# Minibinder replacements against the thioesterase PaaI

The target is the bacterial hydroxyphenylacetyl-CoA thioesterase PaaI.

Target sequence: MSEKEALRIAEFMRQHDQVAVWLGVEILEVRPGYARLAMTVREDMLNAAGVCQGGVTFSLADFAFAVAANSHGRVALAVSAQIYYPSAARLGDRLVAEAREINLTEKAGIYEVEVRREEGPLVAFFTGQVVRRPDSFPLP

Starting binder sequence: MTKDERVRVEARRLLYRLADTIGDSAEAHAAMSRILGLLADNGLLSDPRVRRLIHQLIAMQQAKAAPEDVRAVGEQLLAVVAEVQAEQNQ

Predicted starting complex, target first:
């Protein structure tokens, strides 16, 4: 799978995933099995304590995971995920999610996503598993 | 006590807390989260030896591994952290 094809899949997903659109995801870099994405924390993303809601951070990590997993050109479906929140993000923070492929087999993949404040600490650490289908990712 | 030694002392406390709470998902998750933050904030989580052992600990936490097995892997991690810290001081 070429980097060009991986990027086409990522751009398609960014444009058509309604959660990714709402997050305001920016693609920084994509390669087969790898994605680096950014977003900026907005006021409508804050919890009652005034910090970025954990679910928003999860959604960014989950999208980076999905981009990395589908970047080989085969449909990859999430089957489990886990997240840890070492520190909070705040209004205006630029968050960078970096998804890395840890293991890939014919039928499964394992990914880790680090979410950091740009020039700052680890905000989230995400792990996820996909099952891989034989079907090609549906690009128009 | 040096900064590096303080990090290892705190990491040890958190790793033993993880082992002691492995059967309580909320407490184990909290301990793991603190371990991840401590290592990341001290430039240790980017080392592939550290990442590998962290991945193993996360899997063990999800599987509710025996406390003694968690402690054993935790001690391996502490040894690797000491090596990485020594390399970073060159």
């Amino acid at each position: 799978m070429s980097e060009k094809e991986a990027l086409r899949i990522a751009e398609f997903m960014r444009q058509h995933d309604q959660v990714a659109v709402w997050l305001g995801v920016e693609i920084l870099e994509v390669r087969p099995g790898y994605a680096r994405l950014a977003m900026t924390v907005r006021e409508d993303m804050l919890n009652a304590a005034g910090v970025c809601q954990g679910g928003v951070t999860f959604s960014l990590a989950d999208f980076a995971f999905a981009v990395a997993a589908n970047s080989h050109g085969r449909v990859a479906l999430a089957v489990s995920a886990q997240i840890y929140y070492p520190s909070a993000a705040r209004l205006g923070d630029r968050l960078v999610a970096e998804a890395r492929e840890i293991n890939l087999t014919e039928k499964a993949g394992i990914y880790e996503v680090e979410v950091r404040r740009e020039e700052g600490p680890l905000v989230a650490f995400f792990t996820g598993q996909v099952v891989r289908r034989p079907d090609s990712f549906p690009l128009p | 006590m040096t900064k590096d030694e303080r990090v290892r002392v705190e990491a040890r406390r958190l790793l033993y807390r993880l082992a002691d709470t492995i059967g309580d998902s909320a407490e184990a998750h909290a301990a793991m989260s603190r371990i991840l933050g401590l290592l990341a904030d001290n430039g240790l989580l980017s080392d592939p030896r550290v990442r590998r052992l962290i991945h193993q600990l996360i899997a063990m936490q999800q599987a509710k591994a025996a406390p003694e097995d968690v402690r054993a892997v935790g001690e391996q991690l502490l040894a690797v952290v000491a090596e990485v810290q020594a390399e970073q001081n060159q």

Every structure and binding outcome described here is computed rather than measured.

## Trial 1: Q61E

Gln61, on helix 3 of the binder, hydrogen-bonds to Tyr84 on a target strand. With glutamate there, predicted binding is improved over the starting design, and the variant becomes the reference, the design against which later replacements are made and judged.

Glu61 keeps the hydrogen bond and also lies against the tyrosine, while binder His55 gains packing and a hydrogen bond with target Glu112. A carboxylate is probably the stronger acceptor for the tyrosine hydroxyl.

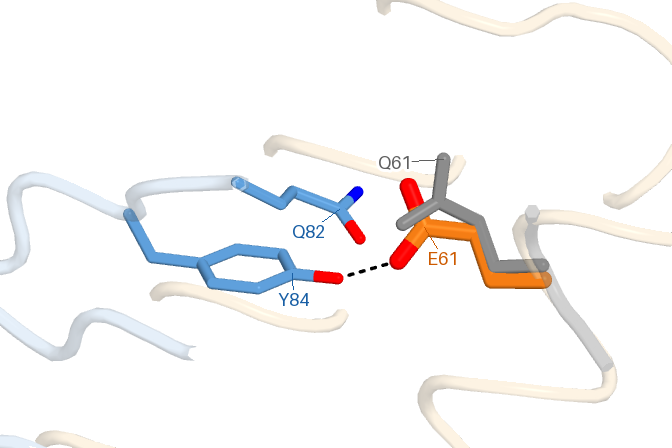
Q61E beside target Gln82 and Tyr84, with the old side chain gray, the new one orange and target residues blue. Throughout, dashed lines are the polar contacts of just the one model drawn; the text follows the consensus of the predictions, so the two can differ.

## Trial 2: M32I/L78I

Binder Met32, on helix 2, rests against target Tyr84, whereas Leu78, on helix 4, has no consistent target contact. The pair is inferior by the score and is dropped.

No reliable binding arrangement emerges. Branched isoleucine may fit the tyrosine less well than flexible methionine, but an effect of L78I on the binder's fold is also possible.

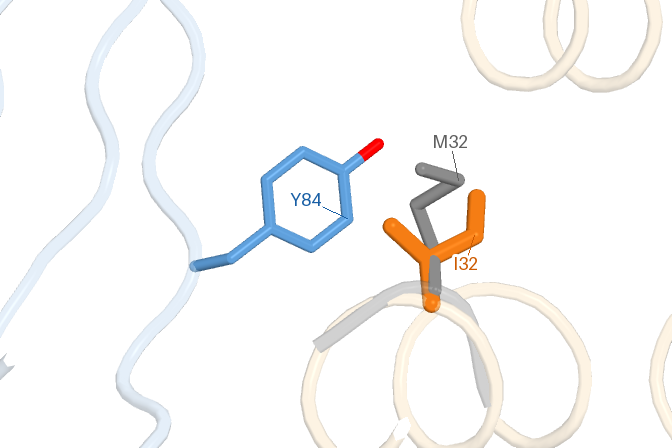
M32I beside target Tyr84.

## Trial 3: S33T

Ser33, on binder helix 2, touches target Tyr84 and hydrogen-bonds to the backbone of Tyr85 in the adjoining loop. With threonine, predicted binding is essentially unchanged, so the reference keeps serine.

Thr33 contacts target Tyr84, Tyr85 and Pro86 without the backbone bond, and binder Arg51 now touches target Glu112. The added packing may roughly compensate for the lost bond.

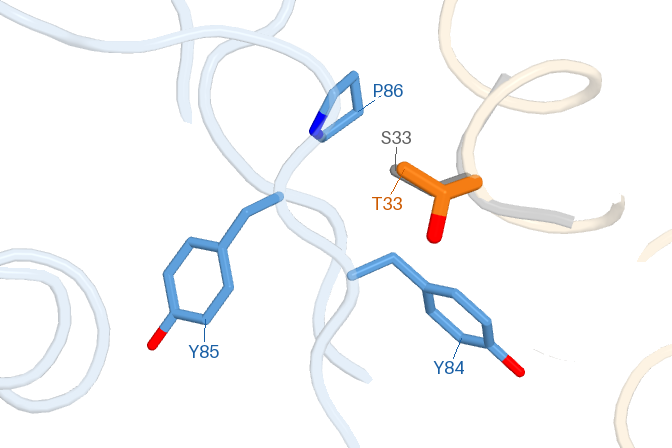
S33T with target Tyr84, Tyr85 and Pro86.

## Trial 4: H29F

Binder His29, on helix 2, lies against target Gln82 and Tyr84 and hydrogen-bonds to Gln82 and the Ile83 backbone. Phenylalanine is expected to reduce affinity greatly and is not kept.

The binder can no longer be placed with confidence. Phenylalanine supplies a ring but lacks the imidazole nitrogens, which suggests that this strand needs a hydrogen-bonding partner.

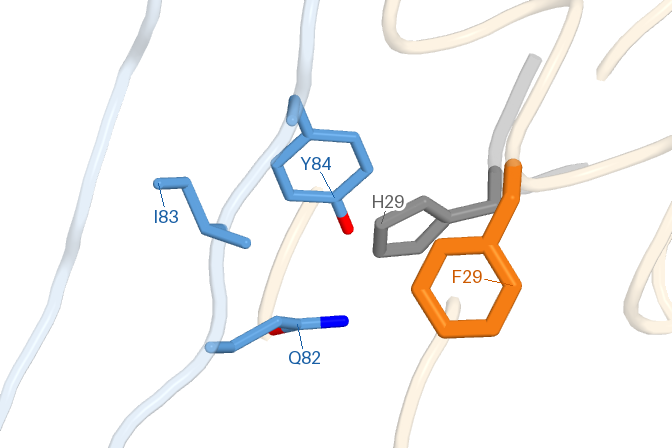
H29F with target Gln82, Ile83 and Tyr84.

## Trial 5: S33V

Valine replaces binder Ser33, which contacts target Tyr84 and bonds to the Tyr85 backbone. The variant is far inferior by the score, and serine stays.

Its position on the target is uncertain. Valine is nearly the same shape as the tolerated threonine, so the likely problem is a methyl group where a hydroxyl sat beside polar backbone.

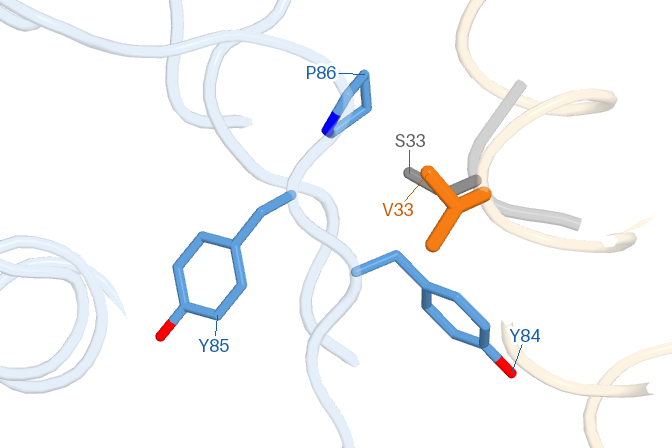
S33V with target Tyr84, Tyr85 and Pro86.

## Trial 6: M32G/R51N

Binder Met32 contacts target Tyr84, and Arg51, on binder helix 3, sits near the like charge of target Arg100. With glycine and asparagine in their places, predicted binding is sharply reduced, and neither is retained.

There is no dependable complex to inspect. Glycine removes the side chain that meets Tyr84 and tends to destabilize helices, but its effect cannot be separated from that of R51N.

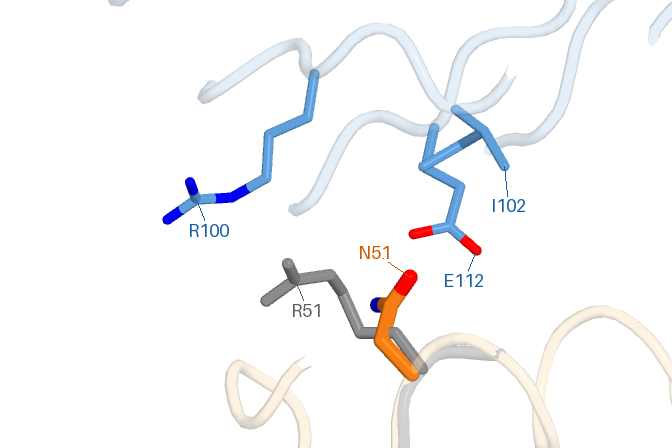
R51N, with the variant laid onto the reference pose, near target Arg100, Ile102 and Glu112.

## Trial 7: R51K

Binder Arg51, close to the positively charged target Arg100, now becomes lysine. This is expected to enhance affinity, and R51K joins Q61E in the reference.

Lys51 lies along target Glu112 and forms salt bridges with Glu112 and Glu114. Its compact charged tip probably reaches these strand carboxylates while avoiding Arg100. The gain comes despite a lost hydrogen bond between the binder's Ala40 backbone and target Arg116.

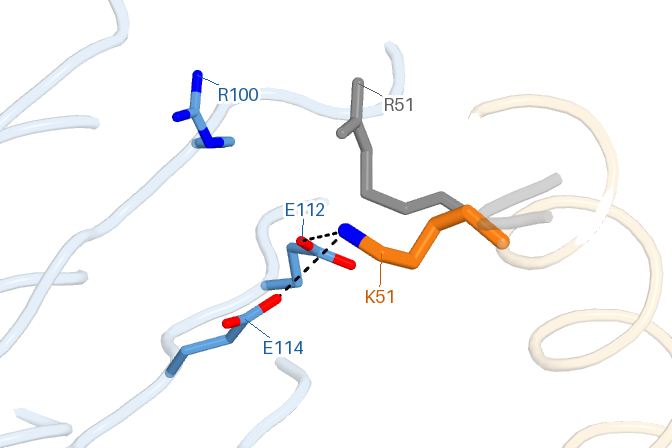
R51K with target Arg100, Glu112 and Glu114.

## Trial 8: H29V

Valine replaces binder His29, which touches target Gln82 and Tyr84 and bonds to Gln82 and the Ile83 backbone. Predicted binding is greatly reduced, so histidine stays.

Val29 reaches only Tyr84, and binder Glu61 loses its packing against that residue. Both a large and a small nonpolar side chain do badly here, pointing to histidine's hydrogen bonding as the likely requirement.

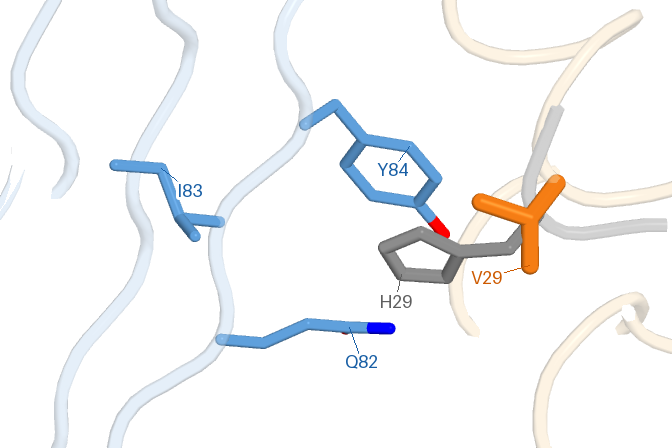
H29V with target Gln82, Ile83 and Tyr84.

## Trial 9: S33I

Binder Ser33, against target Tyr84 and bonded to the Tyr85 backbone, becomes isoleucine. The result is far inferior by the score, and the reference stands.

The prediction gives no trustworthy placement. Like valine, isoleucine has no hydroxyl, and its extra bulk may also crowd the target loop.

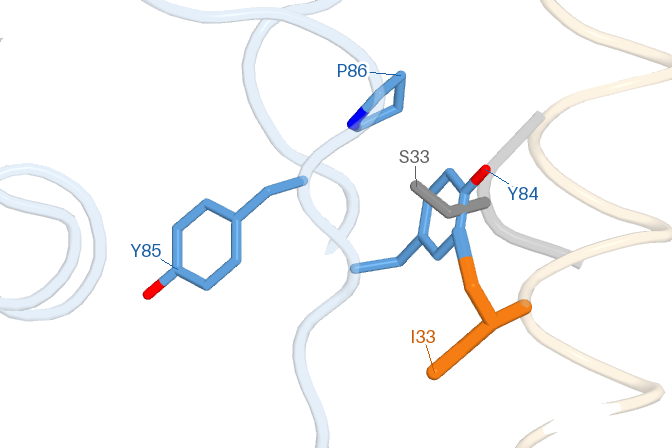
S33I with target Tyr84, Tyr85 and Pro86.

## Trial 10: A40S

Ala40, on binder helix 2, touches Leu122 in a target loop. The serine variant is superior by the score, making Q61E/R51K/A40S the reference.

Ser40 preserves the leucine contact and adds a hydrogen bond to target Arg116. Serine seems small enough to fit alanine's space while offering the arginine an acceptor.

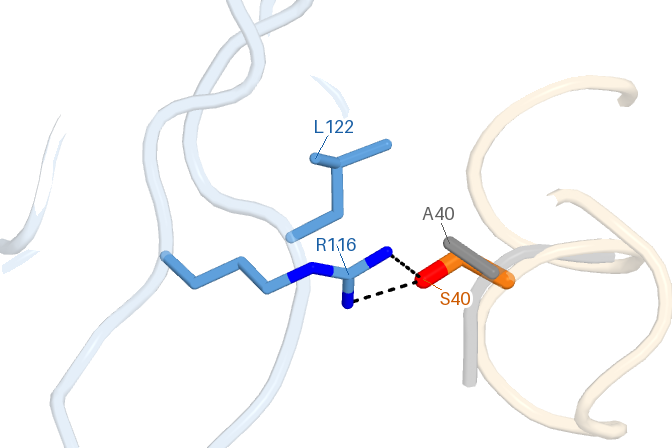
A40S with target Arg116 and Leu122.

## Trial 11: M32F/H55Y

Binder Met32 touches target Tyr84. His55, on binder helix 3, contacts target Ile102, Glu112 and Phe125 and hydrogen-bonds to Glu112. Replacing them with phenylalanine and tyrosine is expected to reduce affinity substantially, and the pair is discarded.

Phe32 still meets Tyr84, and Tyr55 keeps the histidine's interactions apart from packing against Glu112. Binder Ser33, however, loses its bond to the target Tyr85 backbone. A rigid ring at position 32 might displace its neighbor, although this trial isolates neither replacement.

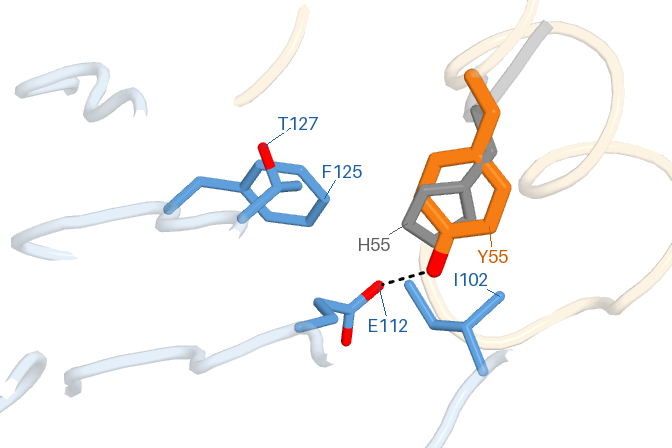
H55Y with target Ile102, Glu112, Phe125 and Thr127.

## Trial 12: I58Q/Q62L

On binder helix 3, Ile58 sits against target Tyr84 and Phe125, while Gln62 touches and hydrogen-bonds to target Gln82. With glutamine at 58 and leucine at 62, predicted binding is strongly reduced, and neither is carried forward.

Gln58 bonds to target Gln82 and Thr127 and still touches Tyr84, but leaves Phe125. Leu62 contacts Gln82 without a hydrogen bond. Binder Ile54 picks up Phe125, while binder His55 loses its packing with Phe125 and Glu112. The new polar bonds apparently cannot make up for the disrupted packing and the lost Gln62 bond.

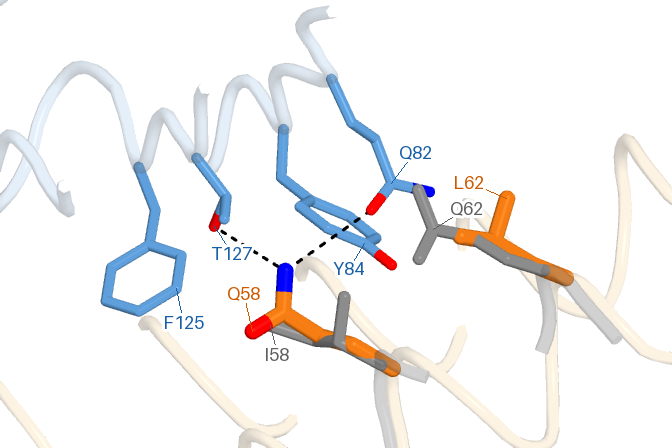
I58Q/Q62L with target Gln82, Tyr84, Phe125 and Thr127.

## Trial 13: S25D/A66S

Neither Ser25, on binder helix 2, nor Ala66, in a binder loop, makes a persistent contact with the target. The double replacement is inferior by the score and is set aside.

Asp25 and Ser66 make no persistent contact either, so the contacts do not explain this result.

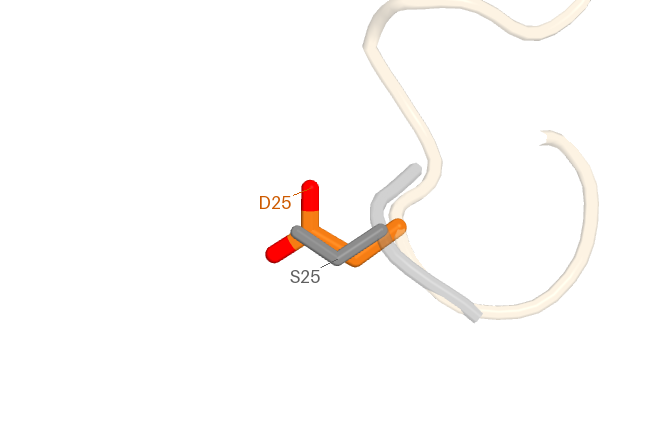
S25D, with no target residue close enough to be drawn.

## Trial 14: L36A

Leu36, on binder helix 2, spans target Tyr84 and Phe125. Shortening it to alanine is expected to reduce affinity severely, so leucine remains.

The variant has no well-determined binding mode. A lone methyl group probably cannot fill the space between the two aromatic rings.

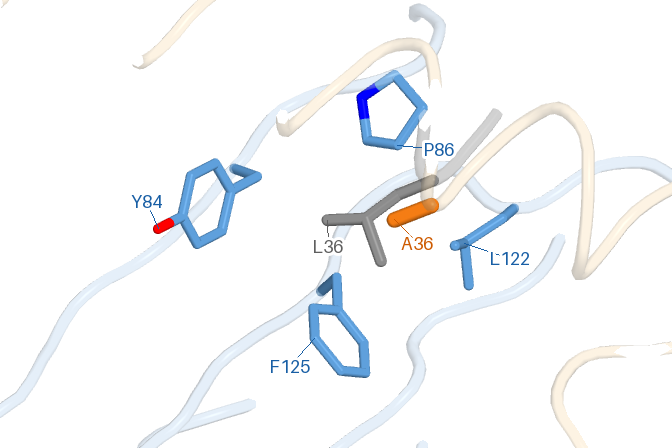
L36A with target Tyr84, Pro86, Leu122 and Phe125.

## Trial 15: S33T/H55Y

Binder Ser33 touches target Tyr84 and bonds to the Tyr85 backbone, while binder His55 contacts target Ile102, Glu112 and Phe125 and bonds to Glu112. With threonine and tyrosine together, predicted binding is improved, and both enter the reference.

Thr33 lies against target Tyr84, Tyr85 and Pro86. Tyr55 keeps the Ile102 and Glu112 interactions but not the Phe125 contact, and binder Lys51 loses its packing against Glu112 while keeping its salt bridges. Broader packing along the loop may complement the larger ring. S33T alone is neutral on an earlier reference and H55Y is not tested alone, so the credit goes to the pair.

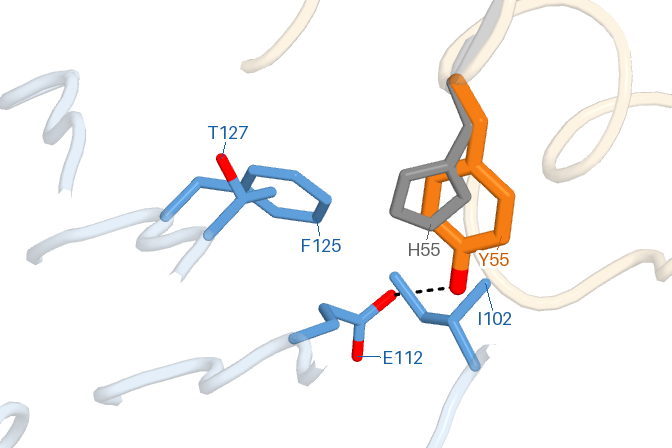
H55Y with target Ile102, Glu112, Phe125 and Thr127.

## Trial 16: T33I

Isoleucine replaces binder Thr33, which rests on target Tyr84, Tyr85 and Pro86. The variant is far inferior by the score, and threonine is retained.

Once again the binder has no convincing placement. Serine and threonine are tolerated while valine and isoleucine are not, which suggests a need for a small polar side chain, even though threonine shows no backbone bond.

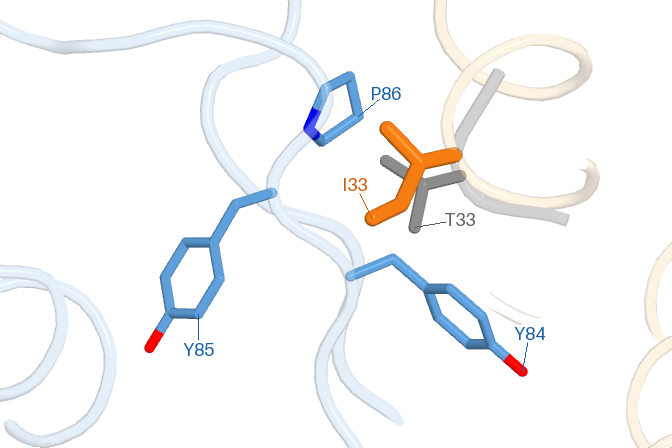
T33I with target Tyr84, Tyr85 and Pro86.

## Trial 17: L36V/E61D

Binder Leu36 contacts target Tyr84 and Phe125, and binder Glu61 both touches and hydrogen-bonds to Tyr84. With each shortened by one carbon, predicted binding is greatly reduced, and the reference stands.

Val36 reaches only Phe125, and Asp61 merely grazes target Gln82 and Tyr84. Binder Ile54 gains a contact with Phe125. Both shorter side chains withdraw from Tyr84, a plausible cause of the loss, though their separate shares are unknown.

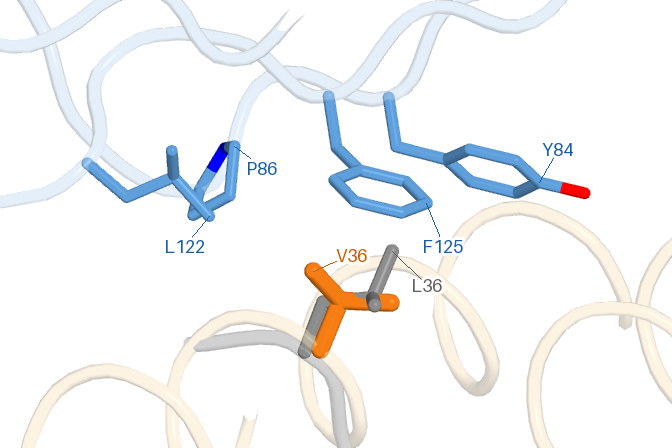
L36V with target Tyr84, Pro86, Leu122 and Phe125.

## The final design: S33T/A40S/R51K/H55Y/Q61E

The highest-ranked variant is that of trial 15. It is far superior to the starting design by the score, and its interface is predicted with confidence.

Final binder sequence: MTKDERVRVEARRLLYRLADTIGDSAEAHAAMTRILGLLSDNGLLSDPRVKRLIYQLIAMEQAKAAPEDVRAVGEQLLAVVAEVQAEQNQ

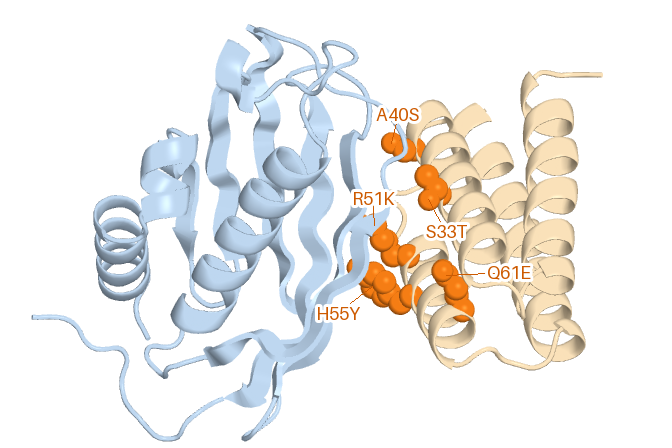
The whole final complex, with the target pale blue, the binder pale orange and side chains that differ from the start as orange spheres.

## What PaaI wants from a binder

The predictions favor two helices laid across the target's strands, centered on Tyr84 and Phe125. Binder Leu36 and Ile58 contact both rings, with Met32 adding to the Tyr84 side and Leu45 to the Phe125 side. Aliphatic side chains long enough to reach the rings appear to suit this core.

Around it, the predictions favor well-placed polar groups. Binder His29 bonds to the target Ile83 backbone, Gln62 to target Gln82, Glu61 to target Tyr84 and Ser40 to target Arg116, while Lys51 pairs with target Glu112 and Glu114. Binder position 33 prefers a small side chain with a hydroxyl, and the top-ranked combination has threonine there and Tyr55 against target Ile102 and Glu112.

The predictions argue against nonpolar replacements at binder positions 29 and 33, and against alanine at 36. Less firmly, because the evidence comes from paired replacements, they also argue against replacing Met32, shortening Glu61, or making position 58 polar and position 62 nonpolar.